Substitutions in a nanobody against a Reinekea guanylate cyclase-related protein

The target is a guanylate cyclase-related protein from Reinekea, or possibly one domain of it: MLGIIFTELAEYSIDKVGLEQWNRALAELQLSSHGAYTTGQRYNDDEAMRVFGWLHATTGQTVRGLLNEFGCRLFDTLRQRTLNNYMVDTDFANFLKHIDKTTHDKVRSYFPGSSPPNFQVLDTEGGLVMHYQSDRRLCFLAEGLIEASAEFYKKNITLNHTICMHEGADHCEIIVLIDD

The starting nanobody, numbered sequentially like the target, is: QVQLVESGGGLVQAGDSLRLSCAASGRTSSIKGTAWFRQAPGKEREFVAAIRFKYDLTYYADSVRGRFTISKDNAKNTVNLRMNSLKSEDTAIYYCAAGVGRFYYRANREENYDYWGQGTQVTVSS

Backbone model:
């Protein structure tokens, strides 16, 4: 992952537990950067998961909830840095349907390394069905990004995460119902 | 329309505990999260605690972390603030606030909350 993702994760963690507890986490987790990340530098993905595991242990909040919330936070950063011109020229449904080419490649550049995530988006009655597969298994972060993008387009949605890699499946299925 | 009514305020001694409740009525299914803010005399209103209903995610101001607990009671349709180890600095009017946005960019920002209660007084004597 790029350092900007870890900078956002550090800020998120401070918001969850306060600066004092975050400074203790830096000592306990022995992060390679000691909490000082360079935006363009690459860092190990396992560091991010260690931070989420520590947040779970410290707060009792589920990793699913923490990843979803972090995804909501990342949306604004990704929109401002790379997606804004694309997002203002389309709508919510078309944004999701075309996530595989322009949007996916831009977001993927922040997560360099292993096999690229696969997105397939299909029309369904009342919304969209998204199939997500990735070695990183970040489907709950993807949930948060979808929800934040719906808020940007002022759409009321219902997310149903019907198949999940965290439950032993080989992919995720996320049904996005769009309330007109 | 959503209406919020705070209850449970009063006069207590330092070191005591108190429980505030926020009752919501009207279109309550639209609420995505609830927060408590407080305003002491002559000070700006400040964030206390918040709960986002999706995944029951909680946030606390540093001044109350470890002493206060925010929780949702689905049976009563209330959000509660349990305040332990109260200090004279906790003396304020406490306001309940509710947001209908799908995601809270920052839980401590007043502009993220669409509906506000009238407030309840908490006074902590030494």
């Amino acid at each position: 992952m790029l350092g900007i993702i870890f900078t956002e994760l550090a800020e998120y963690s401070i918001d969850k537990v306060g600066l004092e507890q975050w400074n203790r986490a830096l000592a306990e987790l022995q992060l390679s950067s000691h909490g000082a990340y360079t935006t363009g530098q690459r860092y190990n993905d396992d560091e991010a998961m260690r931070v989420f595991g520590w947040l779970h242990a410290t707060t009792g909040q589920t990793v699913r909830g923490l990843l979803n919330e972090f995804g909501c936070r990342l949306f604004d950063t990704l929109r401002q840095r790379t997606l804004n011109n694309y997002m203002v020229d389309t709508d919510f449904a078309n944004f999701l349907k075309h996530i595989d080419k322009t949007t996916h490649d831009k977001v993927r550049s922040y997560f360099p390394g292993s096999s690229p995530p696969n997105f397939q988006v299909l029309d369904t009655e009342g919304g969209l069905v998204m199939h997500y597969q990735s070695d990183r298994r970040l489907c709950f972060l993807a949930e948060g990004l979808i929800e934040a993008s719906a808020e940007f387009y002022k759409k009321n949605i219902t997310l149903n995460h019907t198949i999940c890699m965290h439950e032993g499946a080989d992919h995720c299925e996320i049904i996005v119902l769009i309330d007109d | 329309q959503v209406q919020l009514v705070e209850s449970g305020g009063g006069l207590v001694q330092a070191g005591d505990s108190l429980r505030l409740s926020c009752a919501a009525s009207g279109r309550t299914s639209s609420i995505k999260g609830t927060a408590w803010f407080r305003q002491a005399p002559g000070k700006e209103r400040e964030f206390v605690a918040a709960i986002r209903f999706k995944y029951d995610l909680t946030y606390y101001a540093d001044s109350v972390r470890g002493r206060f607990t925010i929780s949702k009671d689905n049976a009563k349709n209330t959000v509660n603030l349990r305040m332990n180890s109260l200090k004279s600095e906790d003396t304020a009017i406490y306001y309940c606030a509710a947001g209908v946005g799908r995601f809270y960019y920052r839980a401590n920002r007043e502009e993220n909350y669409d509906y506000w209660g009238q407030g309840t007084q908490v006074t902590v004597s030494s």

Every structure and every effect on binding described here is a computed estimate, and none has been measured.

The first mutant, Y55L/L57P, is predicted to be very unfavorable for binding. Both positions lie in the binder's CDR2. Y55 rests against the target's R64, G65 and N68 and hydrogen bonds to R64 and E143, while L57 lies against target Q61, G65 and E69. The mutant has no reliable placement on the target, so there are no new contacts to read. Leucine gives up a flat ring and a hydroxyl, and proline constrains the backbone. Either could be responsible, and the starting sequence remains the working design.

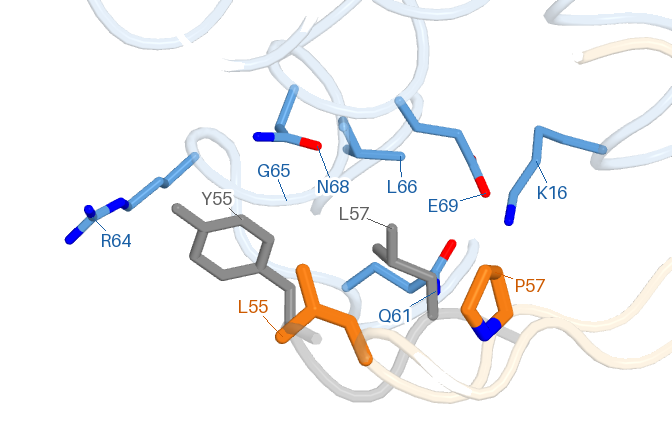
Y55L/L57P near target Q61, R64, G65, N68 and E69, with old side chains in gray, new ones in orange and target residues in blue. These views use one predicted model apiece and draw its polar contacts as dashes; the text follows the consensus of the predictions, so the two can differ.

The bottom line on L57W/R102L is poorer predicted binding. Tryptophan puts a much larger side chain where L57 meets target Q61, G65 and E69, and again the binder finds no convincing position. R102, in CDR3, hydrogen bonds to target E151 through its backbone, which leucine could in principle still do. However, leucine removes a positive charge near an acidic part of the target. Crowding and lost charge are both plausible causes, and the pair is dropped.

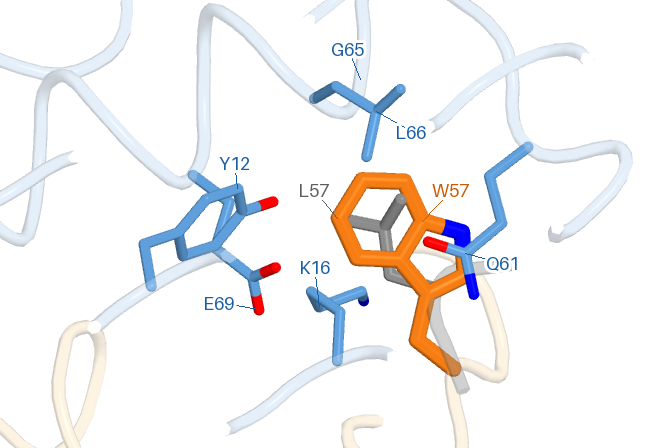
L57W beside target Y12, K16, Q61, G65, L66 and E69.

According to the prediction, the L57Y/T58H variant binds far worse than the working design. T58, also in CDR2, makes backbone hydrogen bonds to target K16 and Q61 and another hydrogen bond to Q61. The mutant's placement is too uncertain to say what becomes of these. Enlarging adjacent side chains might keep the loop from lying close to the target, but we cannot assign the loss to either one. Neither is kept.

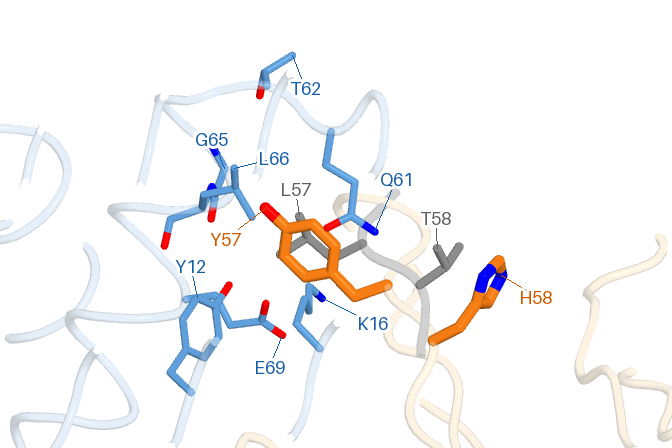
L57Y/T58H with target K16, Q61, T62, G65, L66 and E69.

The binder is next altered by Y55N, and its modelled grip on the target loosens sharply. Here a single substitution is enough to leave the complex without a dependable arrangement. Asparagine can form hydrogen bonds, but it is too short to stand in for the tyrosine hydroxyl and has no ring to lay over target R64, G65 and N68. Polarity alone is evidently insufficient, so Y55 stays.

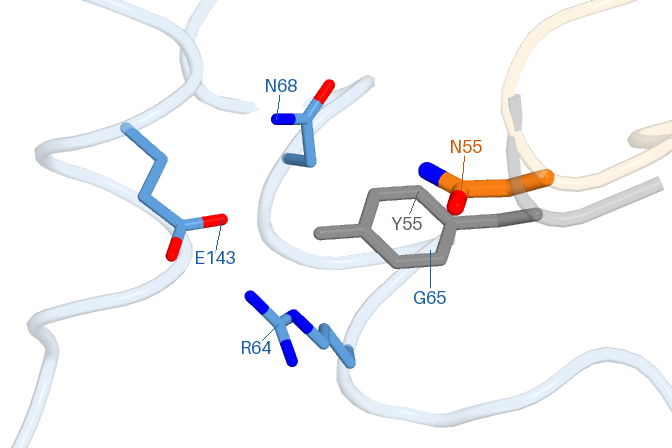
Y55N near target R64, G65, N68 and E143.

When you put L57A into the binder, predicted affinity holds about level. Alanine still touches target E69 but no longer reaches Q61 or G65. That suggests the extra packing of leucine contributes little, and that the site can tolerate being underfilled. With nothing gained, the working design keeps L57.

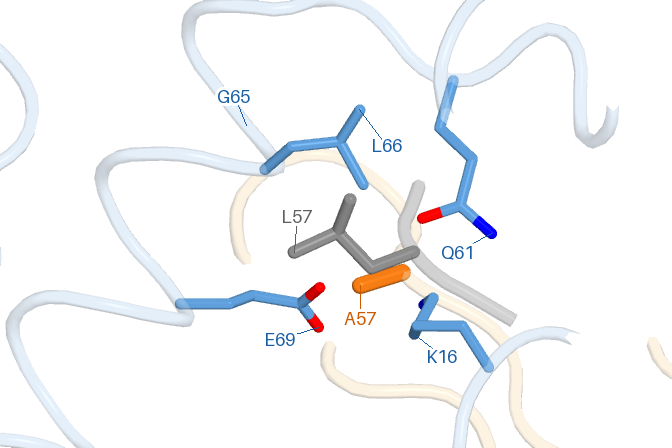
L57A beside target Q61, G65, L66 and E69.

Edited by Y55H/G101Y, the binder is expected to bind about as strongly as before. H55 loses the hydrogen bonds to target R64 and E143 but keeps the packing on R64, G65 and N68. In CDR3, position 101 only grazes target E151, whether it is glycine or tyrosine. Set beside Y55N, this suggests that a flat ring at 55 matters more than the hydrogen bonds, although the second substitution makes the comparison imperfect. The pair is not carried forward.

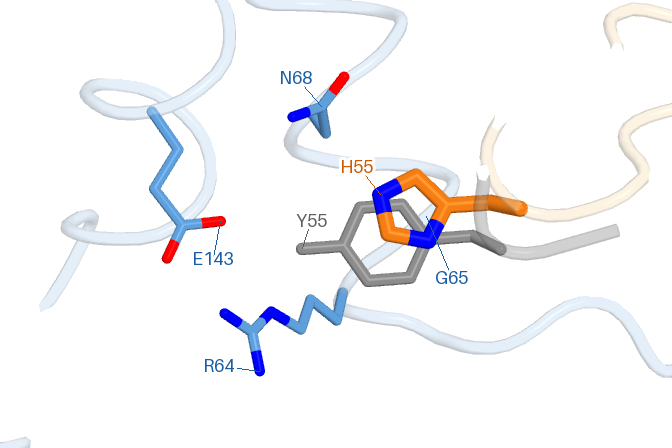
Y55H against target R64, G65 and N68, with E143 also drawn.

For R106Y, the prediction is essentially no effect on binding. The binder's R106, in CDR3, sits close to the target's R73, an apparently awkward pairing of positive charges. Tyrosine removes that pairing and packs against R73 instead. Since this brings no benefit, the repulsion may be mild, perhaps because acidic target residues such as E8 and E11 are nearby. R106 is retained.

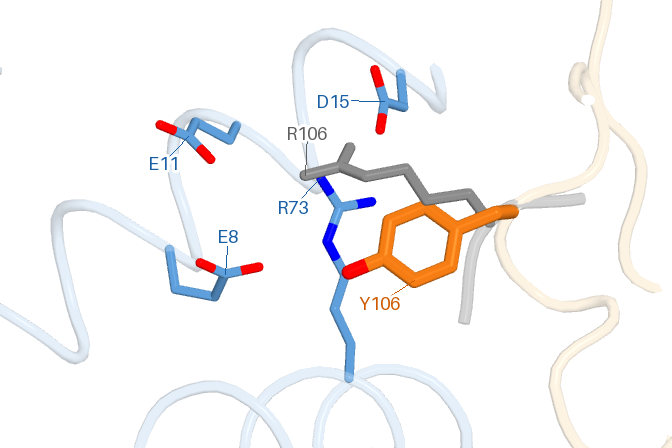
R106Y with target E8, E11, D15 and R73.

With L57R/Y105N, the bottom line is much poorer computed binding. Arginine brings a long, charged side chain to the spot where leucine meets target Q61, G65 and E69. Asparagine shortens CDR3 residue 105, whose tyrosine both packs against and hydrogen bonds to target D76. No trustworthy complex emerges, so the contacts cannot tell us which change does the damage. Both are discarded.

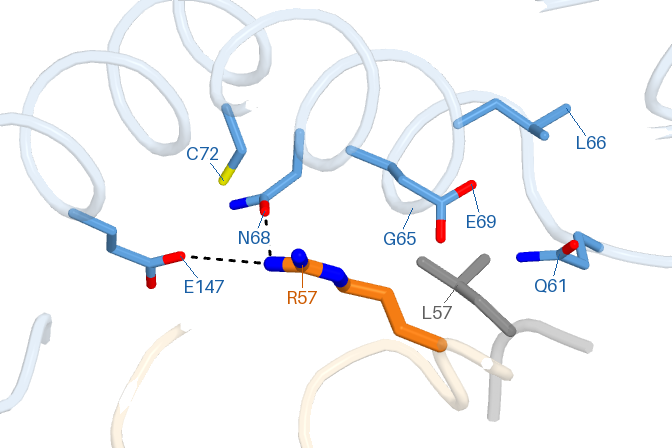
L57R among target Q61, G65, L66, N68, E69, C72 and E147.

The Y55F variant is predicted to bind better than the working design. Removing the hydroxyl costs the hydrogen bonds to target R64 and E143, yet the ring stays on R64, G65 and N68. Elsewhere, the binder's R106 now packs against target R73. Glycine leaves the surface of a helix exposed, and a flat ring suits such a patch, which would explain why tyrosine, histidine and phenylalanine are all accepted where asparagine is not. The hydroxyl may cost more to take out of water than its bonds repay. Y55F becomes the working design.

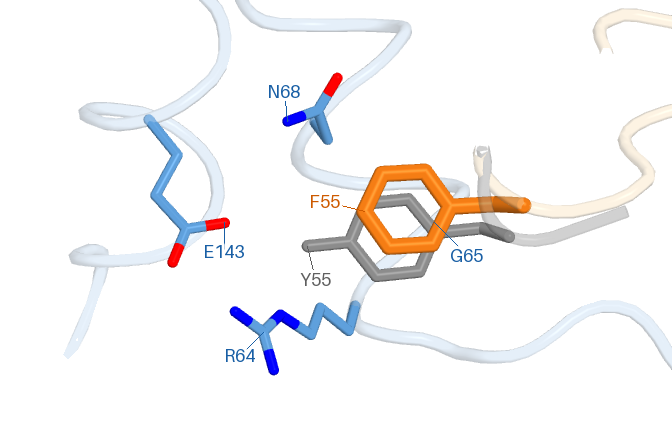
Y55F against target R64, G65 and N68, with E143 also drawn.

That design is then altered by L57R alone, which greatly loosens its predicted hold on the target. The leucine contacts with target Q61, G65 and E69 give way to no well-defined binding mode. One might expect arginine to pair with E69, but the site is also bordered by the target's hydrophobic L66 and positive K16, and probably accommodates a long cation poorly. This substitution could account for the L57R/Y105N result by itself. L57 stays.

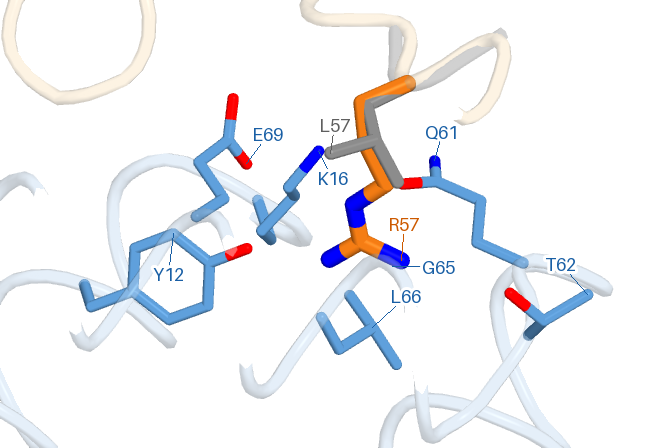
L57R, with the variant laid onto the earlier design's pose, near target K16, Q61, G65, L66 and E69.

Put K54W/T58W into the binder and modelled affinity falls. K54, in CDR2, forms a salt bridge with target E147, whereas W54 only brushes N68 and E147. W58 keeps the backbone hydrogen bond to target K16, but trades the hydrogen bonds to Q61 for packing on target T59 and Q61. The binder's R106 also picks up a salt bridge with target E11. The new contacts apparently fail to repay the lost polar ones, though we cannot divide the cost between the two sites. The working design is unchanged.

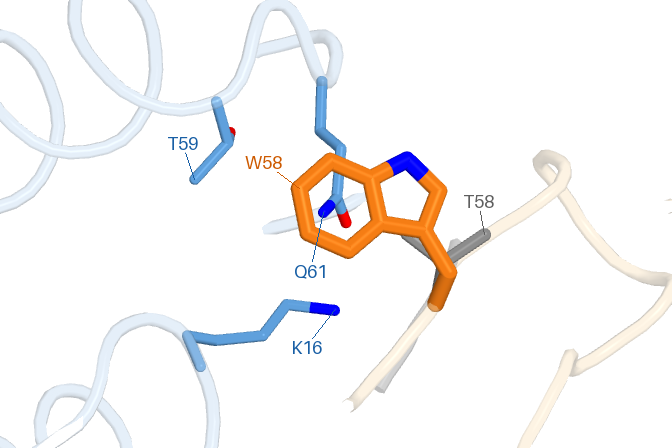
T58W beside target K16, T59 and Q61.

If the binder is edited by R52L/Y105F, it is expected to bind more strongly. Locally, this looks like a loss. R52, in CDR2, gives up a hydrogen bond to target N68 and a salt bridge with E147, and leucine keeps only the packing on E69. Y105 had packed on target R73 and D76 and hydrogen bonded to D76, while F105 makes no persistent contact. The gain appears at the binder's F103, which now packs on target A148 and E151 and makes a backbone hydrogen bond to E151. CDR3 may be settling into a better position, but neither substitution can be credited alone. Both join Y55F in the working design.

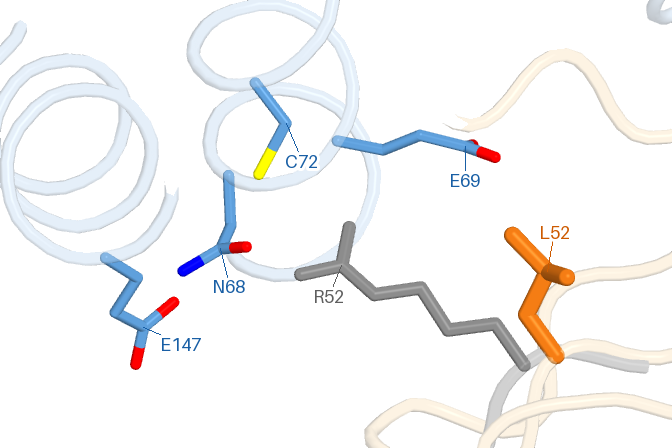
R52L near target N68, E69, C72 and E147.

F55S/R102S comes out as strongly unfavorable in the prediction, with no credible docked arrangement. Serine removes the ring that covers target R64, G65 and N68, and the result resembles that of the other mutants lacking a ring at 55. R102 contacts target E151 through its backbone, so the consequence of losing its side chain is harder to judge. The two effects cannot be separated, and both substitutions are set aside.

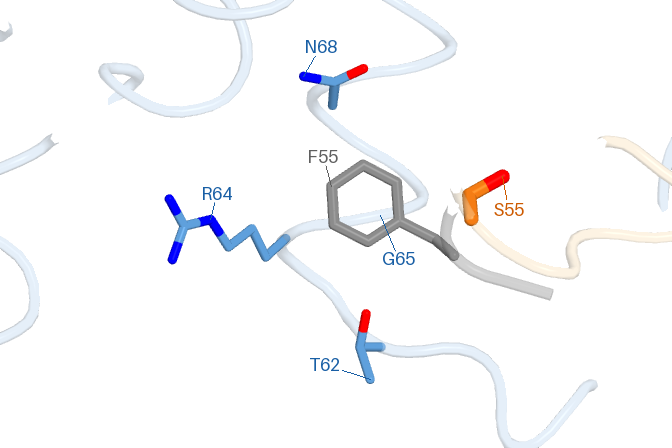
F55S near target T62, R64, G65 and N68.

The bottom line on L57F/G101R is improved predicted binding. F57 keeps the contacts with target Q61, G65 and E69 and also reaches L66, while R101, like the glycine before it, hardly touches E151. The surrounding interface shifts as well. The binder's Y59 gains a hydrogen bond to target K16, and its R102 now bonds to N68 and forms a salt bridge with E147, the partners R52 once held. In exchange, F55 leaves target R64, and T58 loses its backbone bonds to K16 and Q61.

A nonpolar ring reaching L66 is an attractive explanation, but R101 could also help by shaping CDR3 or adding charge. Nor is bulk a general answer at 57, since the tyrosine and tryptophan mutants fared badly, albeit with other substitutions present. L57F and G101R are carried forward together.

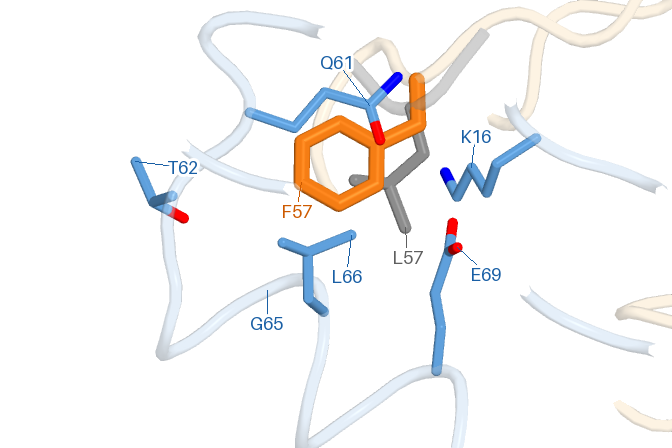
L57F with target K16, Q61, G65, L66 and E69.

According to the prediction, F103L binds about the same as the working design. Leucine keeps the phenylalanine's packing on target F75, A148, E151 and F152, along with the backbone hydrogen bond to E151, and the binder's Y104 gains a contact with target D76. This largely hydrophobic patch seems to need a sizeable nonpolar side chain, aromatic or not. F103 is retained.

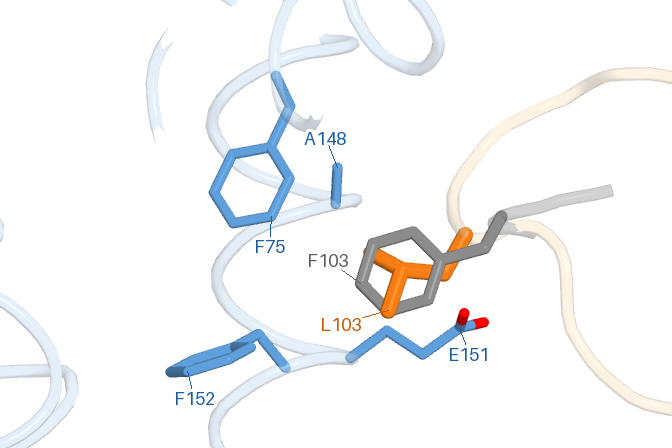
F103L against target F75, A148, E151 and F152.

The best design overall carries R52L/Y55F/L57F/G101R/Y105F. It is predicted to bind far better than the starting nanobody, with a confidently modelled interface.

Its sequence is: QVQLVESGGGLVQAGDSLRLSCAASGRTSSIKGTAWFRQAPGKEREFVAAILFKFDFTYYADSVRGRFTISKDNAKNTVNLRMNSLKSEDTAIYYCAAGVRRFYFRANREENYDYWGQGTQVTVSS

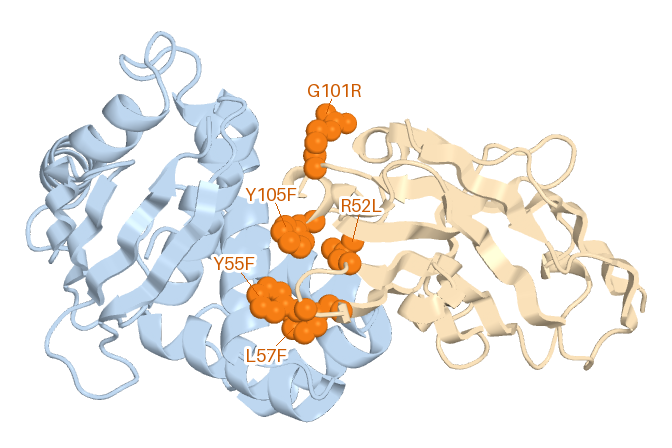
The whole final complex, with the target in pale blue, the binder in pale orange and the side chains that differ from the start as orange spheres.

For this target, the predictions favor nonpolar packing at two patches. On the helix bearing target G65, L66, N68 and E69, the binder wants an aromatic ring at 55, with phenylalanine the best tried, and a nonpolar residue at 57, where the best design also has phenylalanine. On the patch around target F75, A148 and F152, either phenylalanine or leucine serves at binder position 103.

Around these patches, the favored design uses charges and hydrogen bonds. The binder's K54 and R102 pair with target E147, R102 also bonds to N68, and the backbones of 102 and 103 hold E151. Binder Y59 bonds to target K16 and E69, framework R65 to the backbone of target K16 and V17, and N108 to target D15. Binder R106 pairs with target E8, although tyrosine served equally well there in the starting design.

The clearest things to avoid, by these predictions, are a small polar residue at 55 and arginine at 57. Leucine at 55, proline, tyrosine or tryptophan at 57, bulky replacements at 54 or 58, and loss of R102 are also suspect, though each was tested only in a pair. Not every polar contact needs preserving, since the modelled binder improves while giving up those of Y55, R52 and Y105.